# Changing a minibinder against a TIGR04076 family protein

The target is a TIGR04076 family protein: MYIKLIKKNLYEDLAKEYCQSEVTSCPAFSEGQEFITRFEKPEGFCDWAWNDIHKFVTVLLSGGNFSKDIFQGWMKDDKTMIACCTDAIRPVTFKIERIDE

The starting binder is: GEIEVEGVKIDYKVLESENSRLVIARLKNKALAIYYELKGPYAKIEILDFSGPPMVVKEKYIPLEELLREGIRRILRRYLPELIELVRQ

Co-folded model of the target and the binder:
Amino acid sequence: MYIKLIKKNLYEDLAKEYCQSEVTSCPAFSEGQEFITRFEKPEGFCDWAWNDIHKFVTVLLSGGNFSKDIFQGWMKDDKTMIACCTDAIRPVTFKIERIDE
Amino acid sequence: GEIEVEGVKIDYKVLESENSRLVIARLKNKALAIYYELKGPYAKIEILDFSGPPMVVKEKYIPLEELLREGIRRILRRYLPELIELVRQ
């Protein structure tokens, strides 16, 4: 599995309205940060984010995809999923890619 | 590997790392996964449904000593019927 942090977001309007103090983008990751794993949570990977994206990793490892059958028209290829953590204020978005071999 | 349960032939993989194992089987848009760390006390058994956005529809922990004593194939025979039933719904 190849995992890349492709986008860090901060919804400043939501942070202003709902948060008690100034909020920065996610401190757990750097934009463009890369991880390689066979199947386990990579060293230094945030537990919260892993719990959110782990199921997509499992689907891809099973030989499933997000591009065909019921997912027709979604992902461009059968090895990729794009997913984010559930932090609604400052979400981070990952590219998750099955590497054959 | 391959296993037959209730007349259904199901392929499974055993993935290995330095410190952990993953056993994974898929049938259509459902999967069963068994994850364990070699030094940990438990194996985690998950059933996933990805006939839409992926959902973990079952999660169970068993003692790792039980998995090691019984073997992967016997544990698969115990839990794959639930995967098959999910596919048939």
């Amino acid at each position: 599995m190849y995992i890349k942090l492709i986008k860090k977001n901060l919804y400043e309007d939501l942070a202003k309205e709902y948060c008690q103090s100034e909020v920065t983008s996610c401190p757990a990751f750097s934009e463009g940060q890369e991880f390689i794993t066979r199947f386990e949570k990579p060293e230094g990977f945030c537990d919260w984010a892993w719990n959110d994206i782990h199921k997509f990793v499992t689907v891809l490892l099973s030989g499933g995809n997000f591009s065909k059958d019921i997912f027709q028209g979604w992902m461009k290829d059968d090895k990729t999923m794009i997913a984010c953590c559930t932090d609604a204020i400052r979400p981070v978005t990952f590219k998750i890619e099955r590497i054959d071999e | 590997g391959e296993i037959e349960v209730e007349g259904v032939k199901i392929d499974y993989k055993v993935l290995e790392s330095e410190n952990s194992r993953l056993v994974i089987a898929r049938l259509k848009n459902k999967a069963l996964a068994i994850y364990y760390e070699l030094k940990g006390p438990y194996a985690k058994i998950e059933i996933l449904d990805f006939s839409g956005p992926p959902m973990v529809v079952k999660e169970k922990y068993i003692p790792l000593e039980e998995l090691l004593r019984e073997g992967i194939r016997r544990i698969l025979r115990r839990y794959l019927p639930e995967l098959i039933e999910l596919v048939r719904q």

All structures and binding effects described here come from computation, not measurement.

## S17H, A33L, S51V and P54W

Problem: Is this variant a weaker or stronger partner for the target?

Solution: Much weaker, by prediction, with no reliable bound structure. In the starting binder, P54 rests against target K55, F56, V59 and F66, while S17 hydrogen-bonds to target E40. Tryptophan may fit poorly where compact proline sits, though any of the changes could contribute. The start remains the running best.

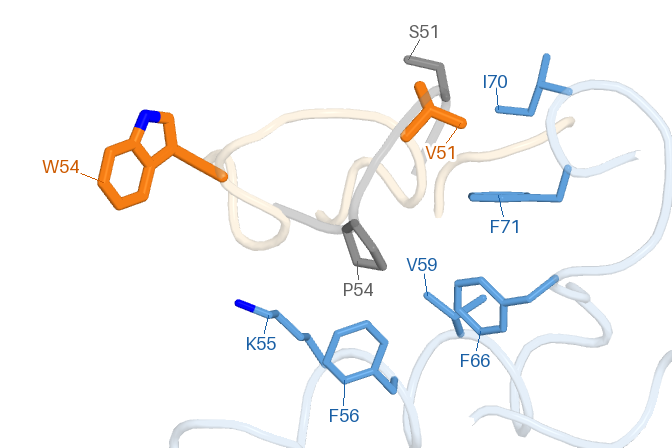
P54W and S51V are overlaid on the earlier pose, with old side chains gray, new ones orange and target residues, including K55, F56, F66 and I70, blue. Throughout, dashed lines are the polar contacts of just the one model drawn; a bond that most other predictions lack is treated as absent in the text.

## L15Y and F50Y

Problem: How do these two tyrosines alter the way the binder recognises the target?

Solution: Predicted recognition worsens sharply. Binder L15 lies against target F39 and L61, and binder F50 against target V59 and G64. Each tyrosine brings a hydroxyl that may be costly to bury, but the variant yields no trustworthy complex in which to check this.

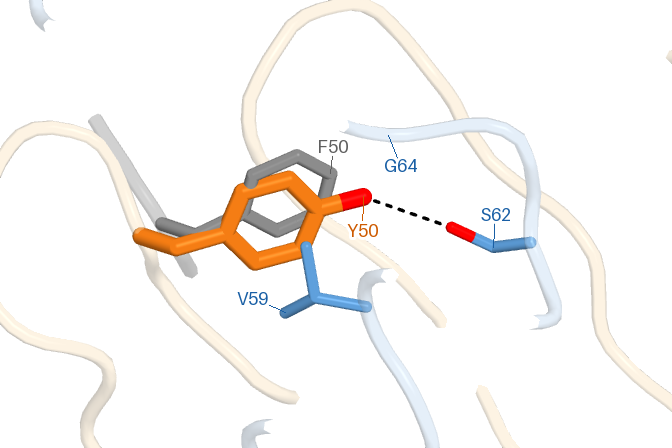
F50Y is shown with target V59, S62 and G64.

## I24N, L48Q, F50D and S51F

Problem: Are these changes favourable for binding the target?

Solution: No, they are predicted to be highly unfavourable, leaving the binder's placement uncertain. Binder I24, L48 and F50 cover a target helix around T58, V59 and L61. Polar or charged replacements probably sacrifice hydrophobic packing, and a phenylalanine at binder position 51 does not compensate.

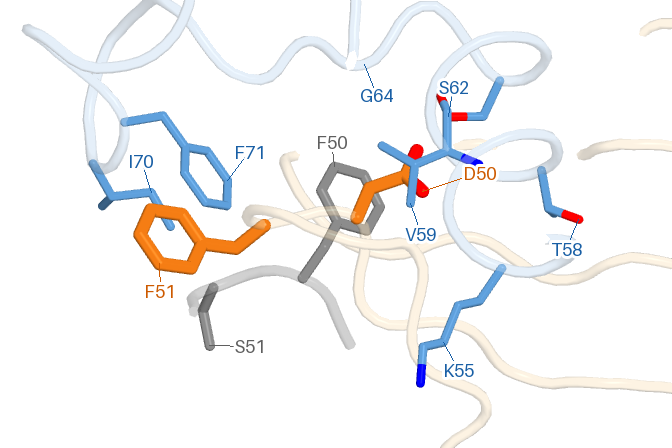
F50D and S51F are overlaid on the earlier pose near target V59, G64, I70 and F71.

## E16V and L48I

Problem: Would dropping this pair from the panel mean missing a better binder?

Solution: Yes, it is predicted to bind better and becomes the running best. The contacts do not explain why: binder position 16 still grazes target R38 and F39, position 48 still meets target K55 and T58, and binder P54 even loses target V59. Valine and isoleucine are beta-branched and suit strands, so they may steady the binder's sheet.

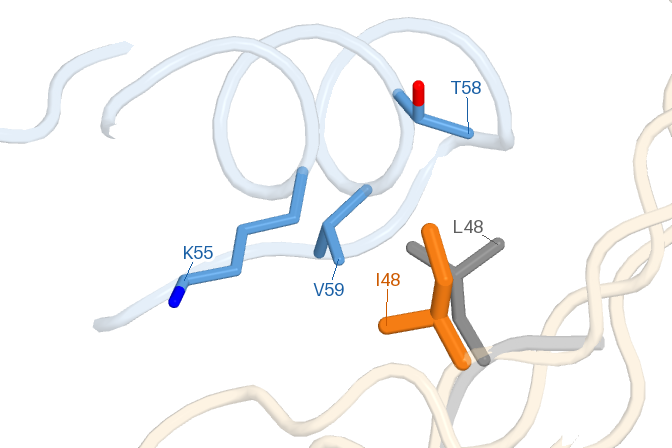
L48I is shown with target K55, T58 and V59.

## R21I and A33R

Problem: Do these changes make a weaker or stronger partner?

Solution: A far weaker one is predicted, without a dependable docking position. Binder R21 only brushes target F39, and binder A33 only brushes target T58. Light contact need not mean spare room, and a long, charged arginine might crowd the target helix.

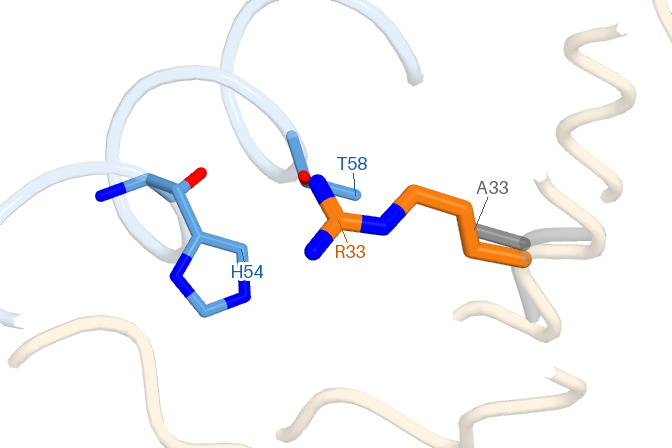
A33R is overlaid on the earlier pose near target H54 and T58.

## N29D and V56T

Problem: How does this pair alter recognition of the target?

Solution: Recognition is predicted to worsen. Binder position 29 loses its light touch on target I70 and F71, as does position 56 on target K55, although binder P54 regains target V59. Both replacements are more polar, which may make water a more attractive neighbour than these side chains.

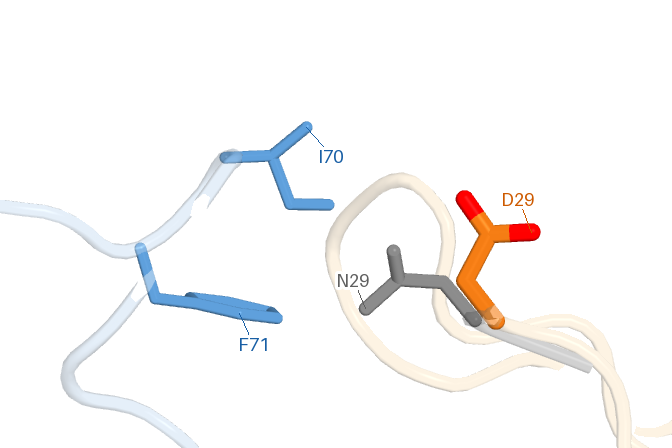
N29D is shown with target I70 and F71.

## R26Q, Y35W, K44P and F50W

Problem: Could you say whether this set favours binding?

Solution: The prediction is strongly unfavourable, and no convincing complex emerges. Binder R26 hydrogen-bonds to the backbone of target S62, which shorter glutamine may not reach. Proline could disrupt a binder strand, and the tryptophans could crowd target F39 and V59. These possibilities cannot be separated.

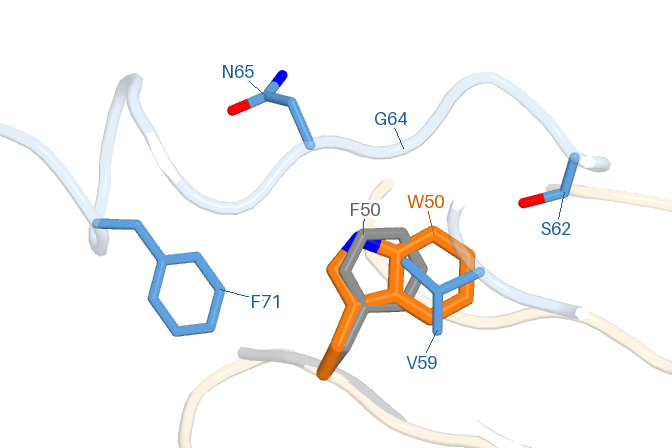
F50W is shown with target V59, S62, G64, N65 and F71.

## L15V, Y35H, K44R and E46D

Problem: If we skip this variant, do we miss a better binder?

Solution: No, predicted binding declines. Binder V15 keeps target F39 but loses target L61, and binder D46 lacks the hydrogen bond that E46 makes to target H54. Both side chains are a carbon shorter, suggesting that reach matters. Binder H35 and R44 keep their predecessors' partners.

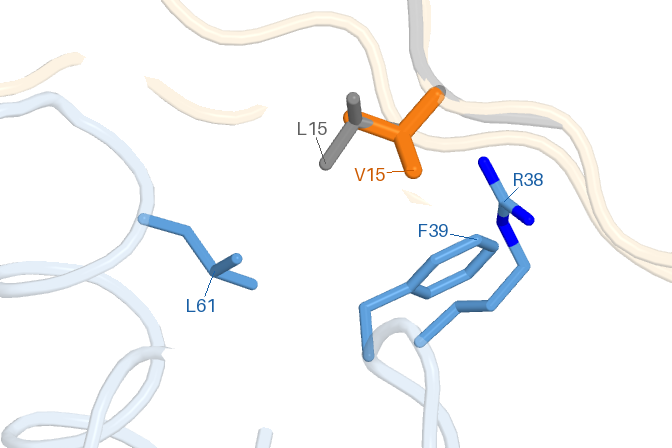
L15V is shown with target R38, F39 and L61.

## E18R, K30Y, A31V and E85R

Problem: Is the resulting binder a weaker or stronger partner?

Solution: Stronger, according to the prediction, so all four changes enter the running best. Binder A31 merely skims target S62, whereas V31 nestles against target V59 and S62, plausibly filling a gap. Binder R26 also gains target G64. The other changed residues make no lasting target contact, though they may help indirectly.

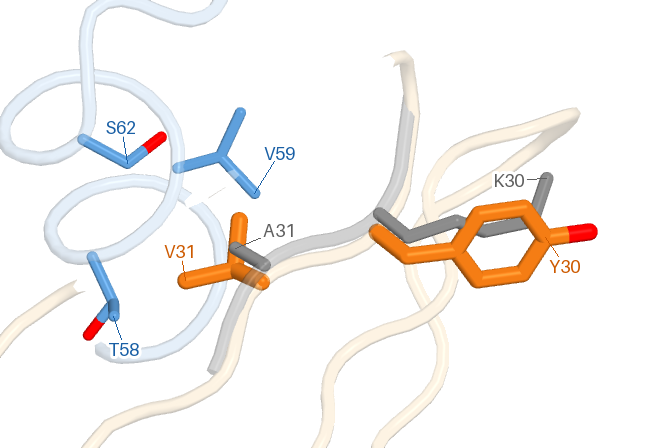
A31V and K30Y are shown with target T58, V59 and S62.

## I24W, Y35F, F50Y and P54E

Problem: What happens to recognition with these changes?

Solution: Modelled recognition worsens. Binder E54 gives up proline's contacts with target K55, F56 and F66, perhaps because a carboxylate suits the aromatic patch poorly. Binder W24 loses target T58, Y50 loses target G64, and K13 loses its hydrogen bond to target L61. New contacts elsewhere appear insufficient to compensate.

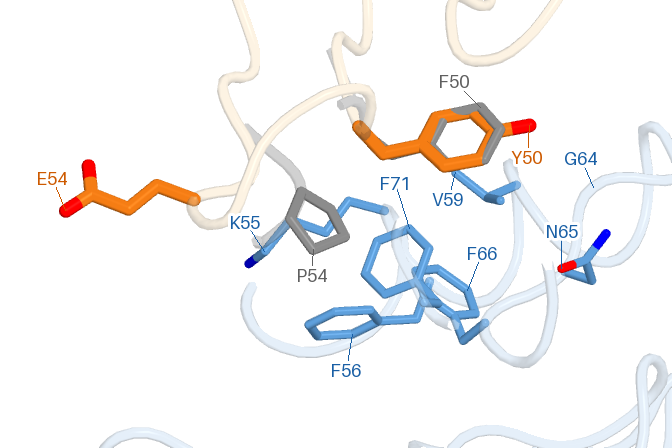
F50Y and P54E are shown with target K55, F56, V59, G64, F66 and F71.

## L15Q and I24E

Problem: Is this a favourable pair of changes for binding?

Solution: No, predicted binding falls steeply, and the binder cannot be placed reliably. Binder L15 and I24 both press on target L61. Covering that leucine with an amide and a carboxylate would probably strip them of water while offering little in return.

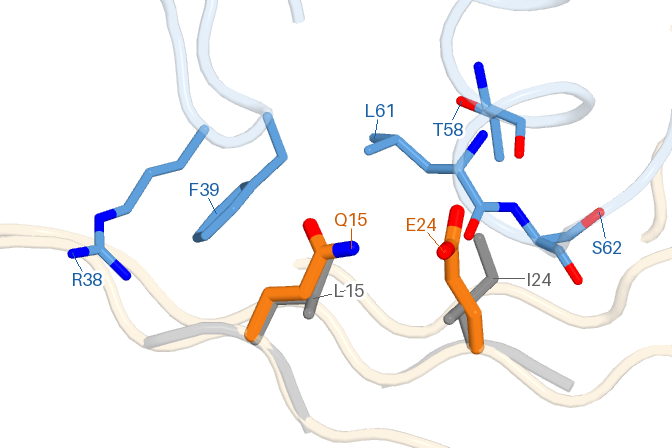
I24E and L15Q are overlaid on the earlier pose near target F39, T58, L61 and S62.

## S20W, R21M, F50M and V56H

Problem: Would leaving this variant out cost us a better binder?

Solution: No, it is expected to bind far worse, and its bound arrangement is unresolved. Binder S20 hydrogen-bonds to target E40, a role bulky tryptophan is unlikely to copy. Methionine also removes the binder's F50 ring from target V59, G64 and F71, while histidine replaces binder V56 against target K55. Any of these may matter.

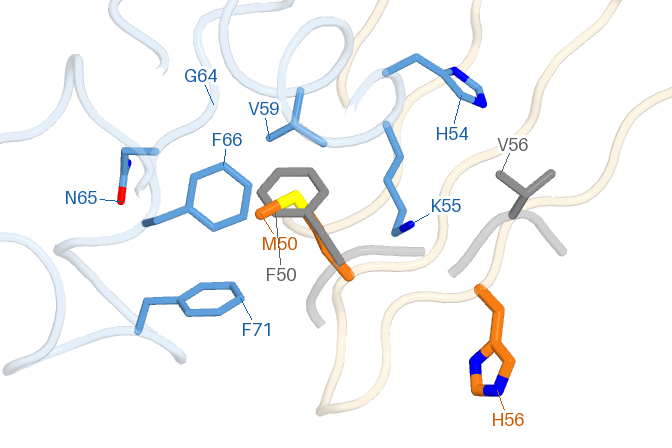
F50M and V56H are shown with target H54, K55, V59, G64 and F71.

## L15F, V31A, G52S and R69K

Problem: Does the target get a weaker or stronger partner here?

Solution: A weaker one, as computed. Returning binder position 31 to alanine removes its close fit against target V59 and S62, while binder F15 retains target F39 and L61. Binder positions 52 and 69 show no change in contacts. This supports a role for V31 without isolating it.

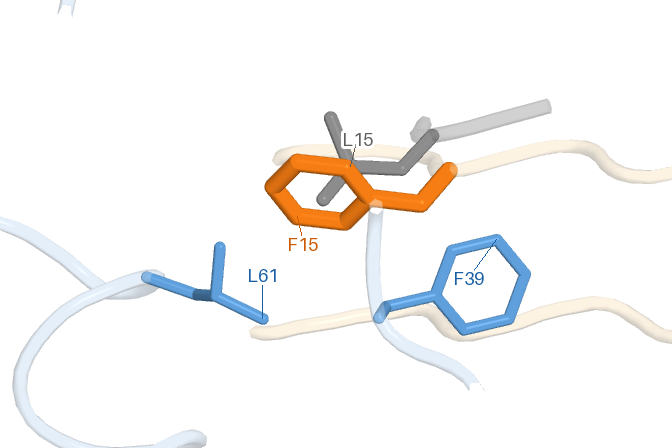
L15F is shown with target F39 and L61.

## K44R, S51K, P53L and V56I

Problem: How do these changes affect recognition of the target?

Solution: Predicted recognition improves, making this the running best. Binder P53 has no stable partner, but L53 reaches target F56, a reasonable hydrophobic match. Binder P54 regains target V59, although I24 loses target T58. Binder I56 stays against target K55, and R44 and K51 make only glancing contact. The leucine may help, but the credit belongs to the set.

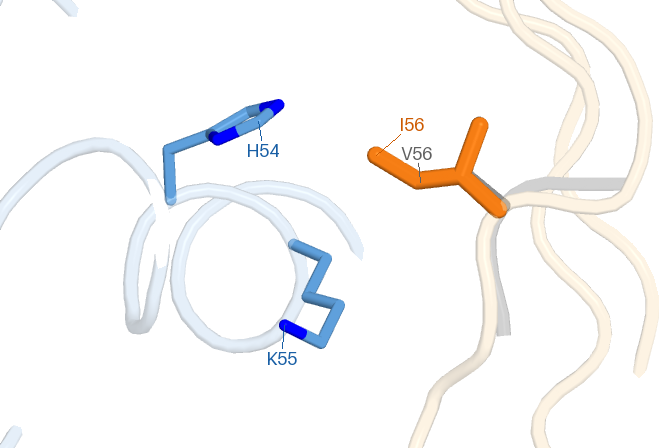
V56I is shown with target H54 and K55.

## K13E, S20L, I24Y and F50Y

Problem: Would you call these changes favourable for binding?

Solution: No, they are computed to be very unfavourable. Binder E13 loses the hydrogen bond to the backbone of target L61, and L20 loses the one to target E40; neither new side chain is normally a donor. Binder Y24 also loses target L61. Binder Y50 keeps phenylalanine's partners, so the contacts point more towards the other changes.

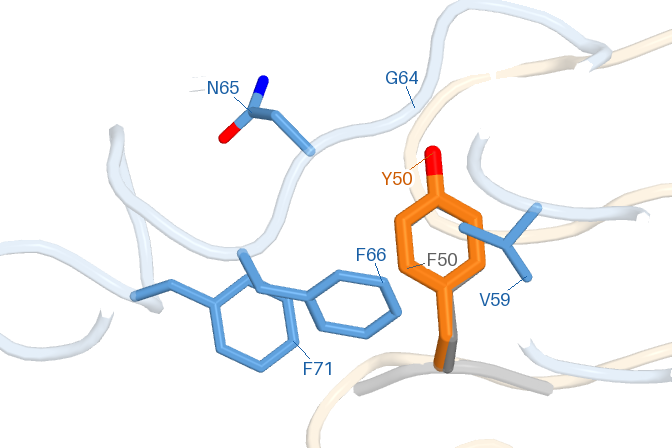
F50Y is shown with target V59, G64, N65, F66 and F71.

## K13F, A33S, Y35E and L53N

Problem: Suppose we drop this variant. Is a better binder lost?

Solution: No, modelled binding declines. Binder F13 cannot supply lysine's hydrogen bond to target L61, N53 only grazes target F56, and P54 loses target V59. Binder E35 still meets target F39, but probably complements the ring less well than tyrosine does.

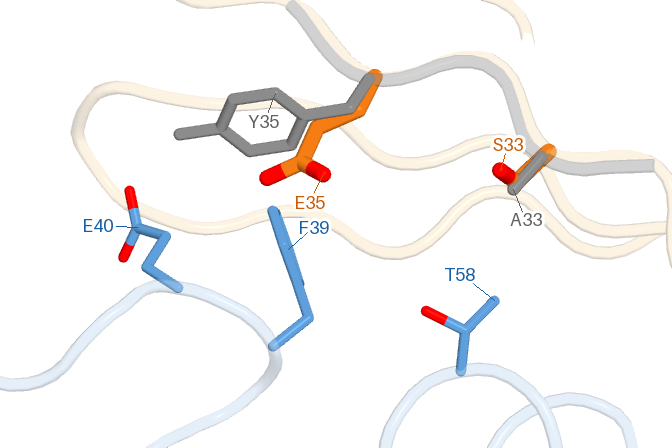
Y35E and A33S are shown with target F39, E40 and T58.

## K13T, L15V, E46L and I48V

Problem: Is this combination a weaker or stronger partner for the target?

Solution: It is predicted to be much weaker, with no credible binding geometry. Binder K13 and E46 hydrogen-bond to target L61 and H54, respectively; threonine is probably too short, and leucine's side chain cannot form such a bond. The smaller valines may also loosen packing against target L61 and T58.

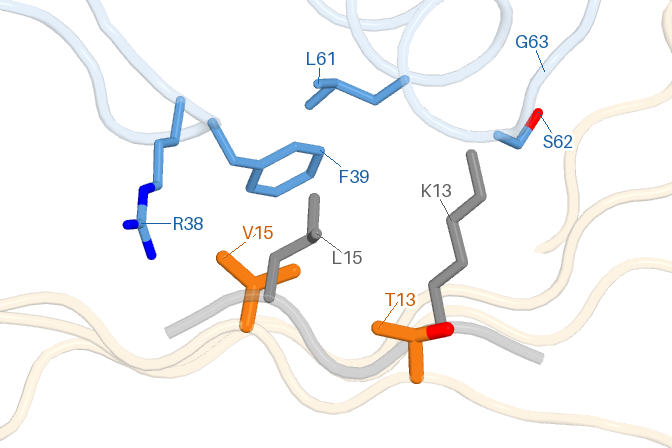
L15V and K13T are shown with target R38, F39, L61, S62 and G63.

## L15Q, V16I, Y35L and F50M

Problem: How does this set alter the way the binder recognises the target?

Solution: Computed recognition worsens greatly. Binder M50 keeps target V59 but loses target G64 and F71, and binder Q15 loses target L61. Binder R26, N29 and V31 also shed contacts, although I16 and L35 keep theirs. Flexible methionine seems a poor substitute for a broad ring, though it is not tested alone.

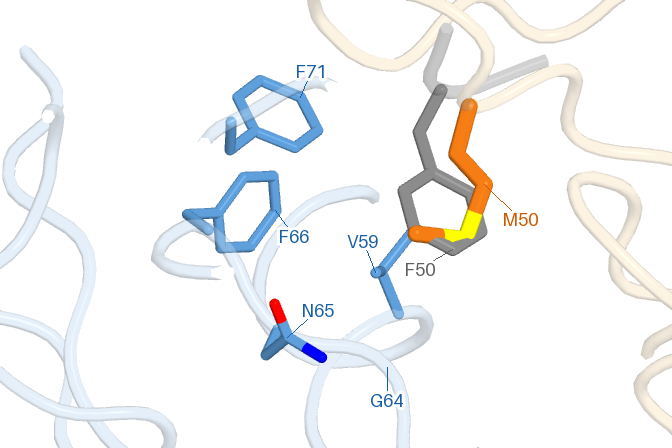
F50M is shown with target V59, G64, N65, F66 and F71.

## What this target wants from a binder

The best design overall carries E16V, E18R, K30Y, A31V, K44R, L48I, S51K, P53L, V56I and E85R. It has a confidently modelled interface and is predicted to bind far better than the start.

Its sequence is: GEIEVEGVKIDYKVLVSRNSRLVIARLKNYVLAIYYELKGPYARIEIIDFKGLPMIVKEKYIPLEELLREGIRRILRRYLPELIRLVRQ

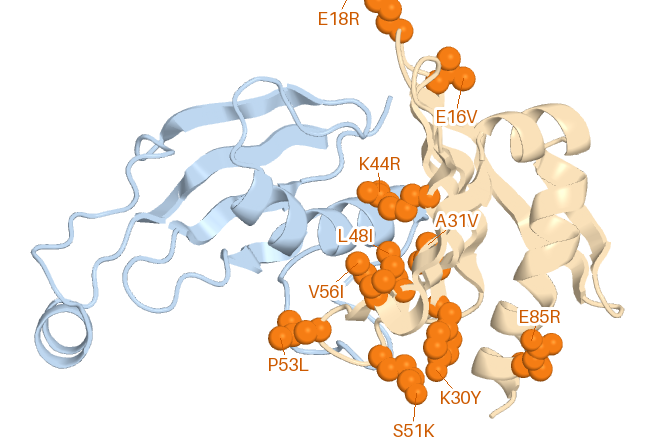
The final complex shows the target in pale blue and the binder in pale orange, with side chains that differ from the start as orange spheres.

The predictions favour a largely hydrophobic binder sheet. Binder L15, L22 and Y35 gather around target F39, while binder I24, V31, I48 and I56 lie along the target helix from K55 to S62. In the binder's loop, they favour phenylalanine at 50 against target V59, G64 and F71, leucine at 53 against target F56, and proline at 54 against target K55, F56, V59 and F66.

They also favour keeping the binder's hydrogen-bonding side chains: long donors at K13 and R26 for the backbone of target L61 and S62, small hydroxyls at S17 and S20 for target E40, and glutamate at 46 for target H54. Binder V16 adds a backbone hydrogen bond with target R38.

Because every variant combines changes, these preferences remain inferences. On that footing, the predictions argue against putting polar groups at the binder's hydrophobic positions 15 and 24, placing bulky rings at 24, shortening L15, V31 or E46, removing the donor at 13, and replacing F50 or P54.